# Substitutions in a minibinder against an AraC family transcriptional regulator

The target was an AraC family transcriptional regulator from Bacteroidota.

Target sequence: MAPTIKNLPETLLIGKKVRMNFLNNRTQELWKSFMPRKKEILNSIGDDLYSVEVYDSLSYFDTFSPANEFDKWAAVKVEDGKSPPEDMEKLTIPSGLYAVFLFKGKASEAPAMYQYILGTWMPSSEYQLDHRPHFAVMGEKHKNNDPDSEEEFWIPIKSKSD

Starting binder sequence: MDQMEHQPMLYLVRQFIRKGGARDPRDKRELERLLERVAAAGPDDDRLIGELMELAARIIAEN

Computed backbone of the complex, before any changes:
């Protein structure tokens, strides 16, 4: 399915983060610690959950090692990032262009979508990866372990000619 | 719940293989076989994913 190209304005999130890699996967730990405390964030905008990956550089995608680390966030969108709850932090997603893919399916099908995005769609498009956060938006159509589950994959892009 | 944790893994391992990261043909065949098994099993098979990542790490360390 073709993505929607959107220009994201600067976006403020509050949440929790962990430093992890594929050899030390801390995703379950992160979400188990965040979800009971989500309601402590009083200035949230909507009910969407943001799953964010922040890489140190684009070289993460060029020089593979399972030991390469990145920051993983569980967060919600906020109007301002002042005074986050204890052990929570602000994340600012800078403004910029995103390719937005609607993913419908079970978690087991998500790796195939990302393989398509990076391996097929991006190379044949007018775009390349940009160094900004990658994220998924899990809204009201997100369902746990359900083939009808829907979420958005937001992939940071820039023009190849830029 | 969170479907992004393993999303670039298949792509990255495929690129590693394409760029000649596994110089030993036996390592290349083992990587390809595990990669296909992980792709078929999906992100819920943590043990199989772990085997793939450990093999990749071992091959990188040997280079």
């Amino acid at each position: 399915m073709a993505p929607t190209i959107k220009n994201l304005p600067e976006t403020l999130l509050i949440g929790k983060k962990v430093r992890m890699n594929f050899l030390n996967n801390r995703t379950q730990e992160l979400w188990k610690s965040f979800m009971p405390r989500k309601k402590e964030i009083l200035n949230s905008i909507g009910d969407d959950l943001y799953s964010v990956e922040v890489y140190d550089s684009l070289s993460y995608f060029d020089t593979f090692s399972p030991a390469n680390e990145f920051d993983k966030w569980a967060a919600v969108k906020v109007e301002d990032g002042k005074s986050p709850p204890e052990d929570m932090e602000k994340l600012t997603i800078p403004s910029g262009l995103y390719a937005v893919f609607l993913f419908k399916g079970k978690a087991s099908e998500a790796p195939a979508m990302y393989q398509y995005i990076l391996g097929t769609w991006m190379p044949s498009s007018e775009y390349q990866l940009d160094h900004r956060p990658h994220f998924a938006v899990m809204g009201e159509k997100h369902k746990n372990n359900d083939p009808d589950s829907e979420e958005e994959f937001w992939i940071p892009i820039k023009s190849k000619s830029d | 719940m969170d479907q992004m944790e393993h999303q670039p893994m298949l792509y990255l391992v495929r690129q590693f293989i394409r760029k000649g990261g596994a110089r030993d043909p036996r390592d290349k065949r083992e990587l390809e076989r595990l990669l296909e098994r992980v792709a078929a099993a999906g992100p819920d098979d943590d043990r199989l994913i772990g085997e793939l990542m450990e093999l990749a790490a071992r091959i990188i360390a040997e280079n």

All structures and outcomes described here were predicted computationally, and none has been tested by experiment.

## The middle of helix 1

The first mutant carried Q15R, at a position in binder helix 1 where glutamine made no consistent contact with the target. It ranked worse than the starting sequence, which remained the working design. Arg15 formed a salt bridge with target Asp62 and a hydrogen bond to the backbone of target Phe61. However, binder Lys19 lost its hydrogen bond to the Asp62 backbone and binder Met53 left target Phe64, so the new interactions may have come at the expense of existing ones.

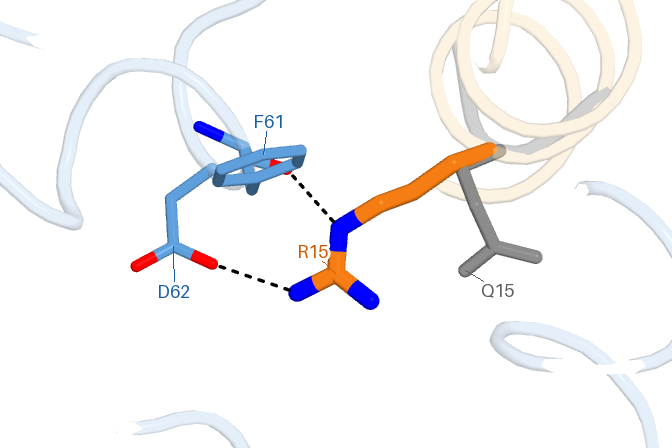
Q15R beside target Phe61 and Asp62, with the old side chain in gray, the new one in orange and target residues in blue. Only one of the repeated predictions is pictured each time, with dashes for its possible hydrogen bonds; a bond that most other predictions lack is treated as absent in the text.

L10K replaced a binder leucine that lay against target Pro111. This mutant also ranked worse and was set aside. Lys10 still reached Pro111, while binder Pro43 lost contact with target Ala107. A charged side chain was probably a poorer partner than leucine for the nonpolar proline ring.

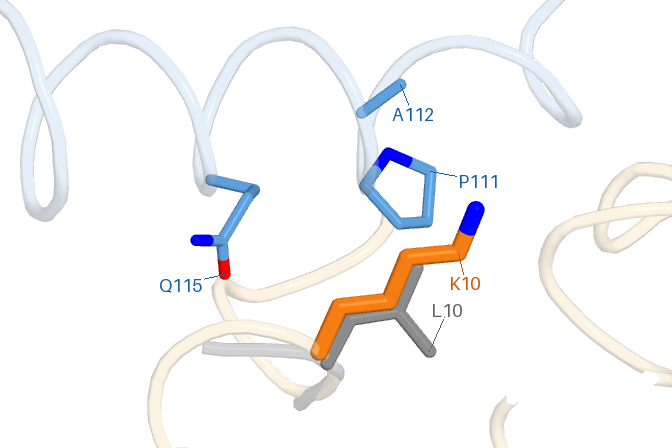
L10K with target Pro111, Ala112 and Gln115.

## Helices 1 and 3

The double mutant Q7H/G50Q altered binder Gln7, which rested on target Ala110 and Tyr114, and Gly50 in helix 3, which had no stable partner. It ranked better and became the working design. His7 settled among the target aromatics Phe22, Tyr55, Tyr60 and Phe70 and hydrogen-bonded to Tyr60, whereas Gln50 only grazed target Phe22 and Leu23. Other contacts were rearranged: binder His6 gained a hydrogen bond to target Glu151, for example, and binder Pro43 left target Pro111. A polar ring plausibly suited those aromatic surroundings, but the gain could not be assigned to either substitution alone.

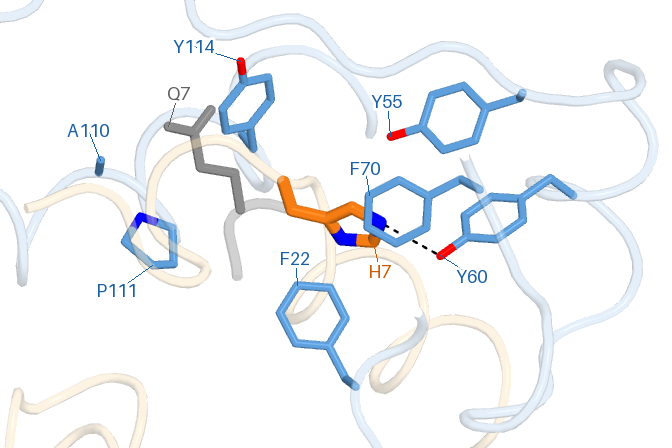
Q7H with target Phe22, Tyr55, Tyr60, Phe70, Ala110 and Tyr114.

Further along helix 3, A56P changed an alanine that touched target Pro66. The mutant ranked far worse, and alanine was retained. Binder Pro56 kept that contact and Ala57 joined it, but binder Met53 lost Pro66, and binder Val13 and Phe16 both lost target Phe64. Proline lacks the amide hydrogen needed within a helix, so it likely distorted helix 3 and disturbed the neighboring packing of helix 1.

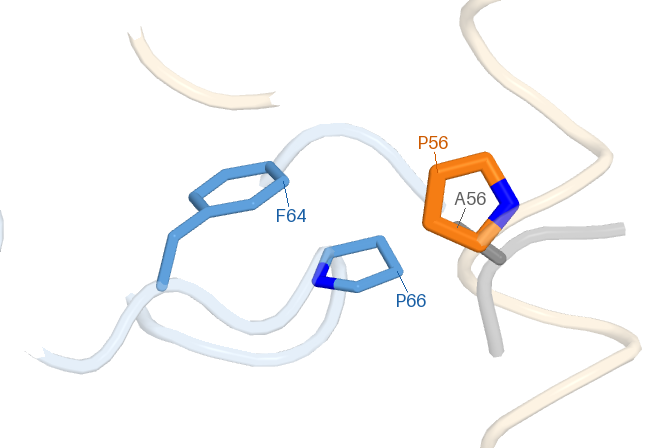
A56P next to target Phe64 and Pro66.

## The amino terminus and early turns of helix 1

H6F removed a binder histidine that hydrogen-bonded to target Ser51 and Glu151 and also lay against Ala136, Met138 and Phe153. The result ranked better, and the substitution was carried forward. The binder shifted on the target, leaving Phe6 only lightly in touch with target Phe22 and Pro111. Binder Met4 gained packing against target Glu53, Tyr114 and His134, while binder His7 moved off target Phe22 and Tyr55. The benefit may therefore have come from the repositioned helix more than from the phenylalanine's own contacts.

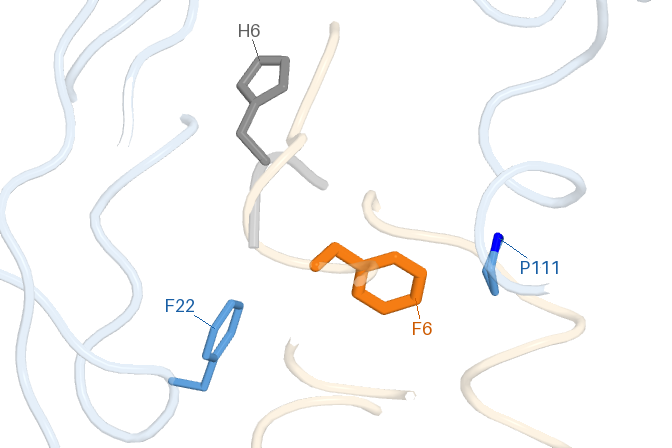
H6F near target Phe22 and Pro111, with the earlier binder superimposed on the new pose.

F6M then exchanged that lightly engaged ring for a flexible methionine. It ranked worse, so Phe6 stayed. Met6 packed against target Phe22, but binder Met4, His7 and Met53 lost their contacts with target Tyr114, Phe153 and Leu23, respectively. A rigid, nonpolar ring at position 6 may have helped hold other binder residues in place.

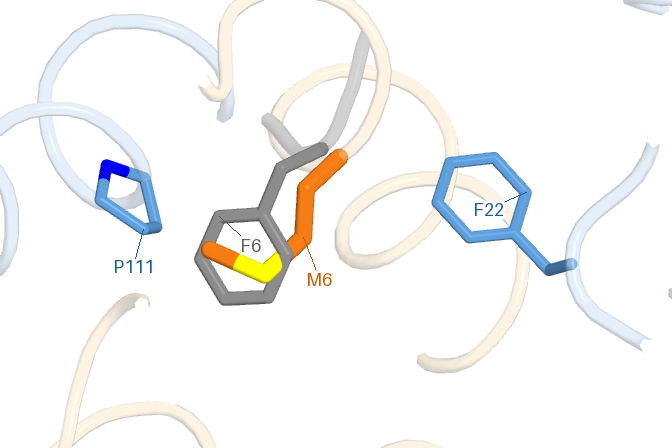
F6M alongside target Phe22 and Pro111.

In the binder's terminal loop, M1F replaced a methionine whose contact was a backbone hydrogen bond with target Asn144. The mutant ranked worse and was dropped. Phe1 lay against target Trp31, His142 and Asn144 and made a backbone hydrogen bond with His142, while binder His7 lost its packing against target Pro111. Added contacts at a presumably mobile chain end may not have compensated for looser packing of the helix.

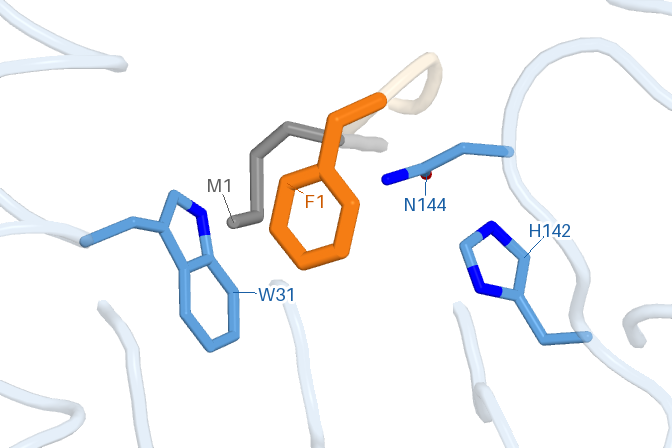
M1F with target Trp31, His142 and Asn144.

P8L substituted the helix 1 proline, which rested against target Tyr114. This mutant ranked far better and became the working design. Leu8 kept Tyr114 and extended to target Tyr55 and Phe61, and binder His7 gained contact with target Phe103. Leucine probably filled the space among these aromatic rings more completely, and restoring a backbone amide hydrogen may also have steadied the helix.

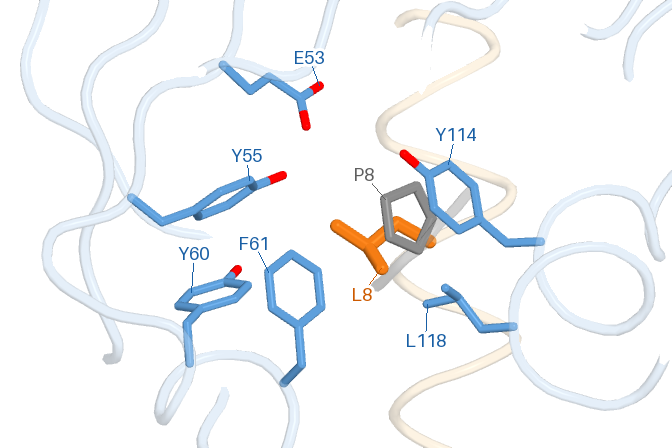
P8L among target Tyr55, Tyr60, Phe61, Tyr114 and Leu118.

## Polar side chains along helix 1

H7Q restored the original glutamine. By this stage binder His7 touched target Phe103, Pro111 and Met113 and hydrogen-bonded to the backbones of Ala110 and Pro111. The ranking was essentially unchanged, and histidine was kept. Gln7 retained those packing partners, added target Tyr114 and Phe153, and bonded to the Met113 backbone instead. In this pose, either polar side chain could apparently combine packing with a hydrogen bond to the target's main chain.

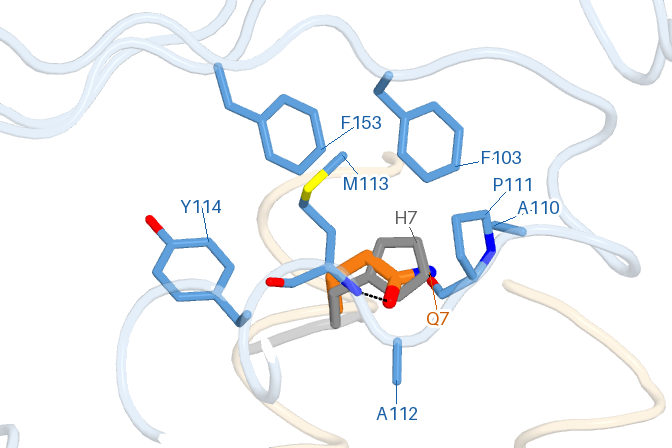
H7Q with target Phe103, Ala110, Pro111, Met113, Tyr114 and Phe153.

E5Q removed the charge of binder Glu5, which formed a salt bridge with target Lys72, hydrogen-bonded to Asn25 and Thr27, touched Met20 and sat near the like-charged Glu53. The mutant ranked about the same and was not adopted. Gln5 lost the salt bridge but kept the hydrogen bonds and added another to Glu53. Lost attraction and relieved repulsion may have roughly canceled.

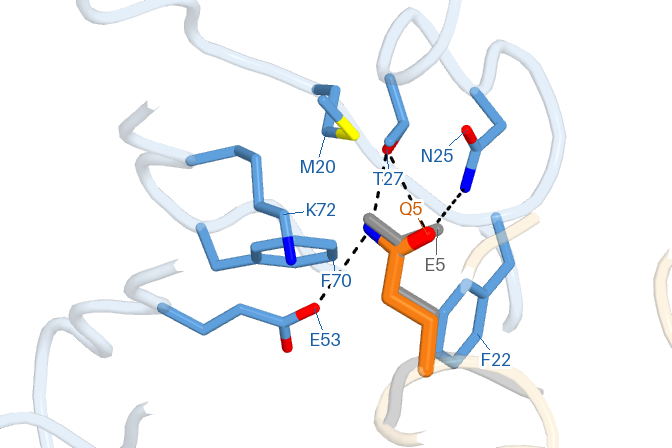
E5Q with target Met20, Asn25, Thr27, Glu53 and Lys72.

R14L placed leucine where binder Arg14 had only brushed target Pro111, Ala112 and Gln115. It ranked level with the working design, which kept arginine. Leu14 made just a glancing contact with Gln115, suggesting that a hydrophobic side chain found little surface to cover here.

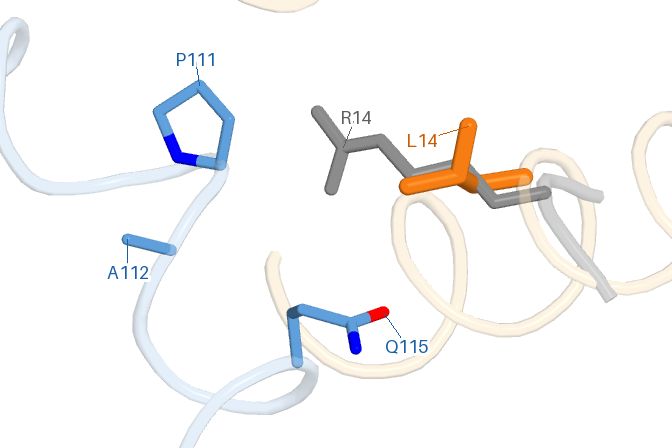
R14L near target Pro111, Ala112 and Gln115.

R14S replaced the same peripheral arginine with a small polar residue. Again the ranking hardly moved, and the substitution was not kept. Ser14 likewise skimmed target Gln115. The similar results for arginine, leucine and serine implied that this position contributed little to the interface.

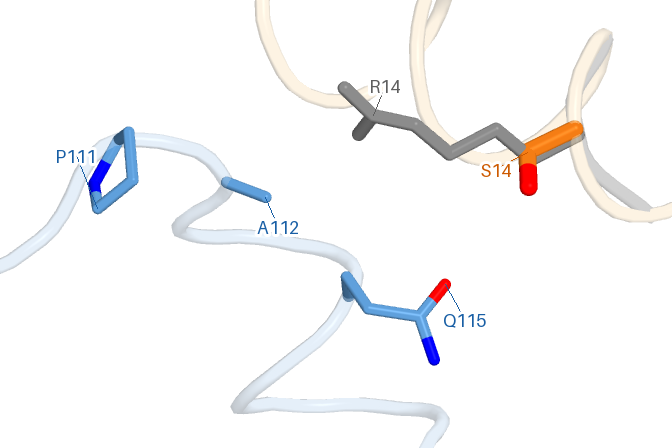
R14S near target Pro111, Ala112 and Gln115.

At the start of the helix, Q3R changed a glutamine that lay against target Phe103 and Phe153. The mutant ranked about equally, leaving Gln3 in place. Arg3 preserved that packing, reached target Lys106 and Ala107, and hydrogen-bonded to the Gly105 backbone. The contacts did not explain why this wider reach brought no gain.

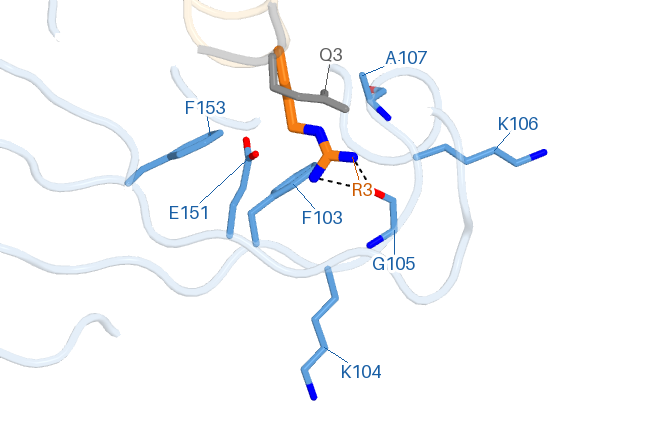
Q3R with target Phe103, Gly105, Lys106, Ala107 and Phe153.

## The outer parts of the helical interface

I60V shortened a helix 3 isoleucine that touched target Ser65. No clear difference in rank followed, and isoleucine remained. Val60 still met Ser65, and binder Ala57 gained target Leu23 and Pro66 as binder Met53 lost target Phe64. Small adjustments along the helix seemed to accommodate the shorter side chain.

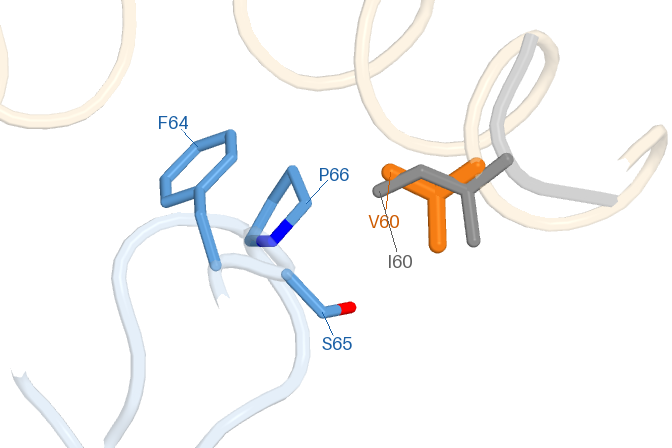
I60V beside target Phe64, Ser65 and Pro66.

M4P replaced a binder methionine that contacted target Tyr114, His134, Phe135, Ala136 and Phe153. This mutant ranked about the same and was not carried forward. Pro4 touched only target Met113 and Phe153, and binder Gln3 and His7 both lost target Phe103. Proline is generally tolerated in the first turn of a helix, which may account for the contrast with A56P, but it was unclear why the lost packing cost so little.

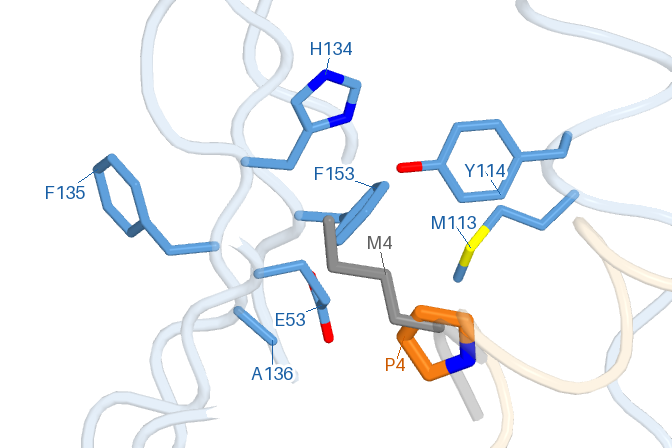
M4P with target Met113, Tyr114, His134, Phe135, Ala136 and Phe153.

H7Q/E62D paired the reversion of binder His7, still lying against target Phe103, Pro111 and Met113, with a change to binder Glu62, which had no lasting target contact. The pair ranked on a par with the working design, and neither was retained. Gln7 again bonded to the target Met113 backbone and packed against Phe103, Tyr114 and Phe153, while the binder's Asp62 stayed unengaged. The resemblance to H7Q alone suggested that shortening the acidic side chain mattered little.

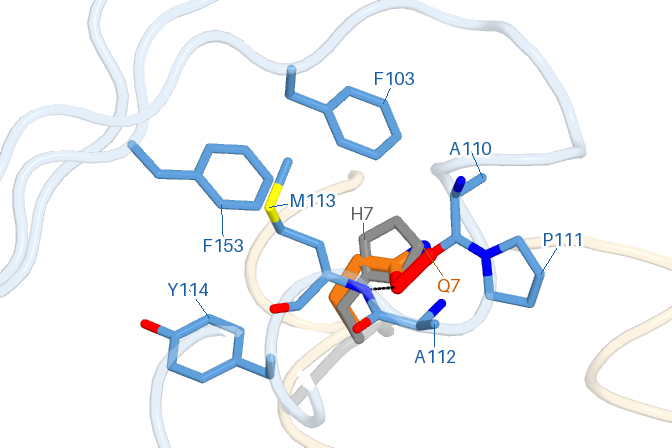
H7Q in the double mutant, with target Phe103, Pro111, Met113, Tyr114 and Phe153.

Q15R was tested again in the current background, where binder Gln15 lightly touched target Gln115. This time it ranked about the same, and glutamine stayed. Arg15 hydrogen-bonded to the backbones of target Phe61 and Asp62 without forming the earlier salt bridge, and binder Lys19 and Met53 kept their contacts. Their preservation might explain why the earlier penalty did not recur.

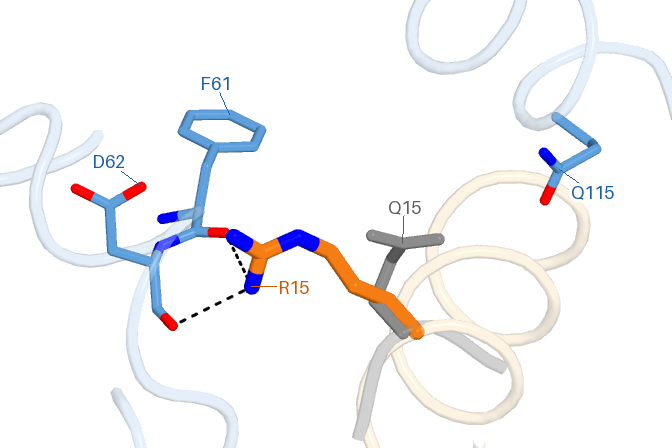
Q15R with target Phe61, Asp62 and Gln115.

## The interface as a whole

The best design overall carried H6F/Q7H/P8L/G50Q. It ranked far better than the starting binder, and its interface was predicted with confidence.

Final binder sequence: MDQMEFHLMLYLVRQFIRKGGARDPRDKRELERLLERVAAAGPDDDRLIQELMELAARIIAEN

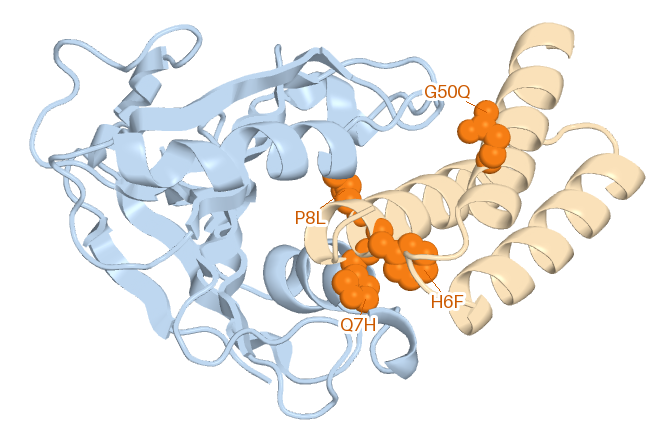
The final complex, with the target in pale blue, the binder in pale orange and side chains that differ from the start as orange spheres.

The predictions favored a binder that presented a hydrophobic helical face to the target's aromatic residues. The clearest preference was for leucine over proline at binder position 8, against target Tyr55, Phe61 and Tyr114. Around it, binder Tyr11 met target Tyr114, Gln115 and Leu118, binder Met9 met target Phe22, and binder Leu12, Val13, Phe16 and Met53 converged on target Phe64, although none of these was varied. Phenylalanine was preferred at binder position 6, apparently for its effect on the pose. In helix 3, alanine suited position 56 against target Pro66, and isoleucine or valine served at position 60.

Polar contacts allowed more latitude in the models. Binder position 7 accepted histidine or glutamine as a partner for the target backbone, and position 5 accepted glutamate or glutamine beside target Asn25 and Thr27. Binder Asp2 paired with target Lys72 and binder Lys19 with the backbone of target Asp62, while positions 3, 4 and 14 tolerated the substitutions tried. Arginine at 15 offered no advantage. The predictions disfavored lysine at 10, phenylalanine at 1 and, most strongly, proline within the contacting helices at positions 8 and 56.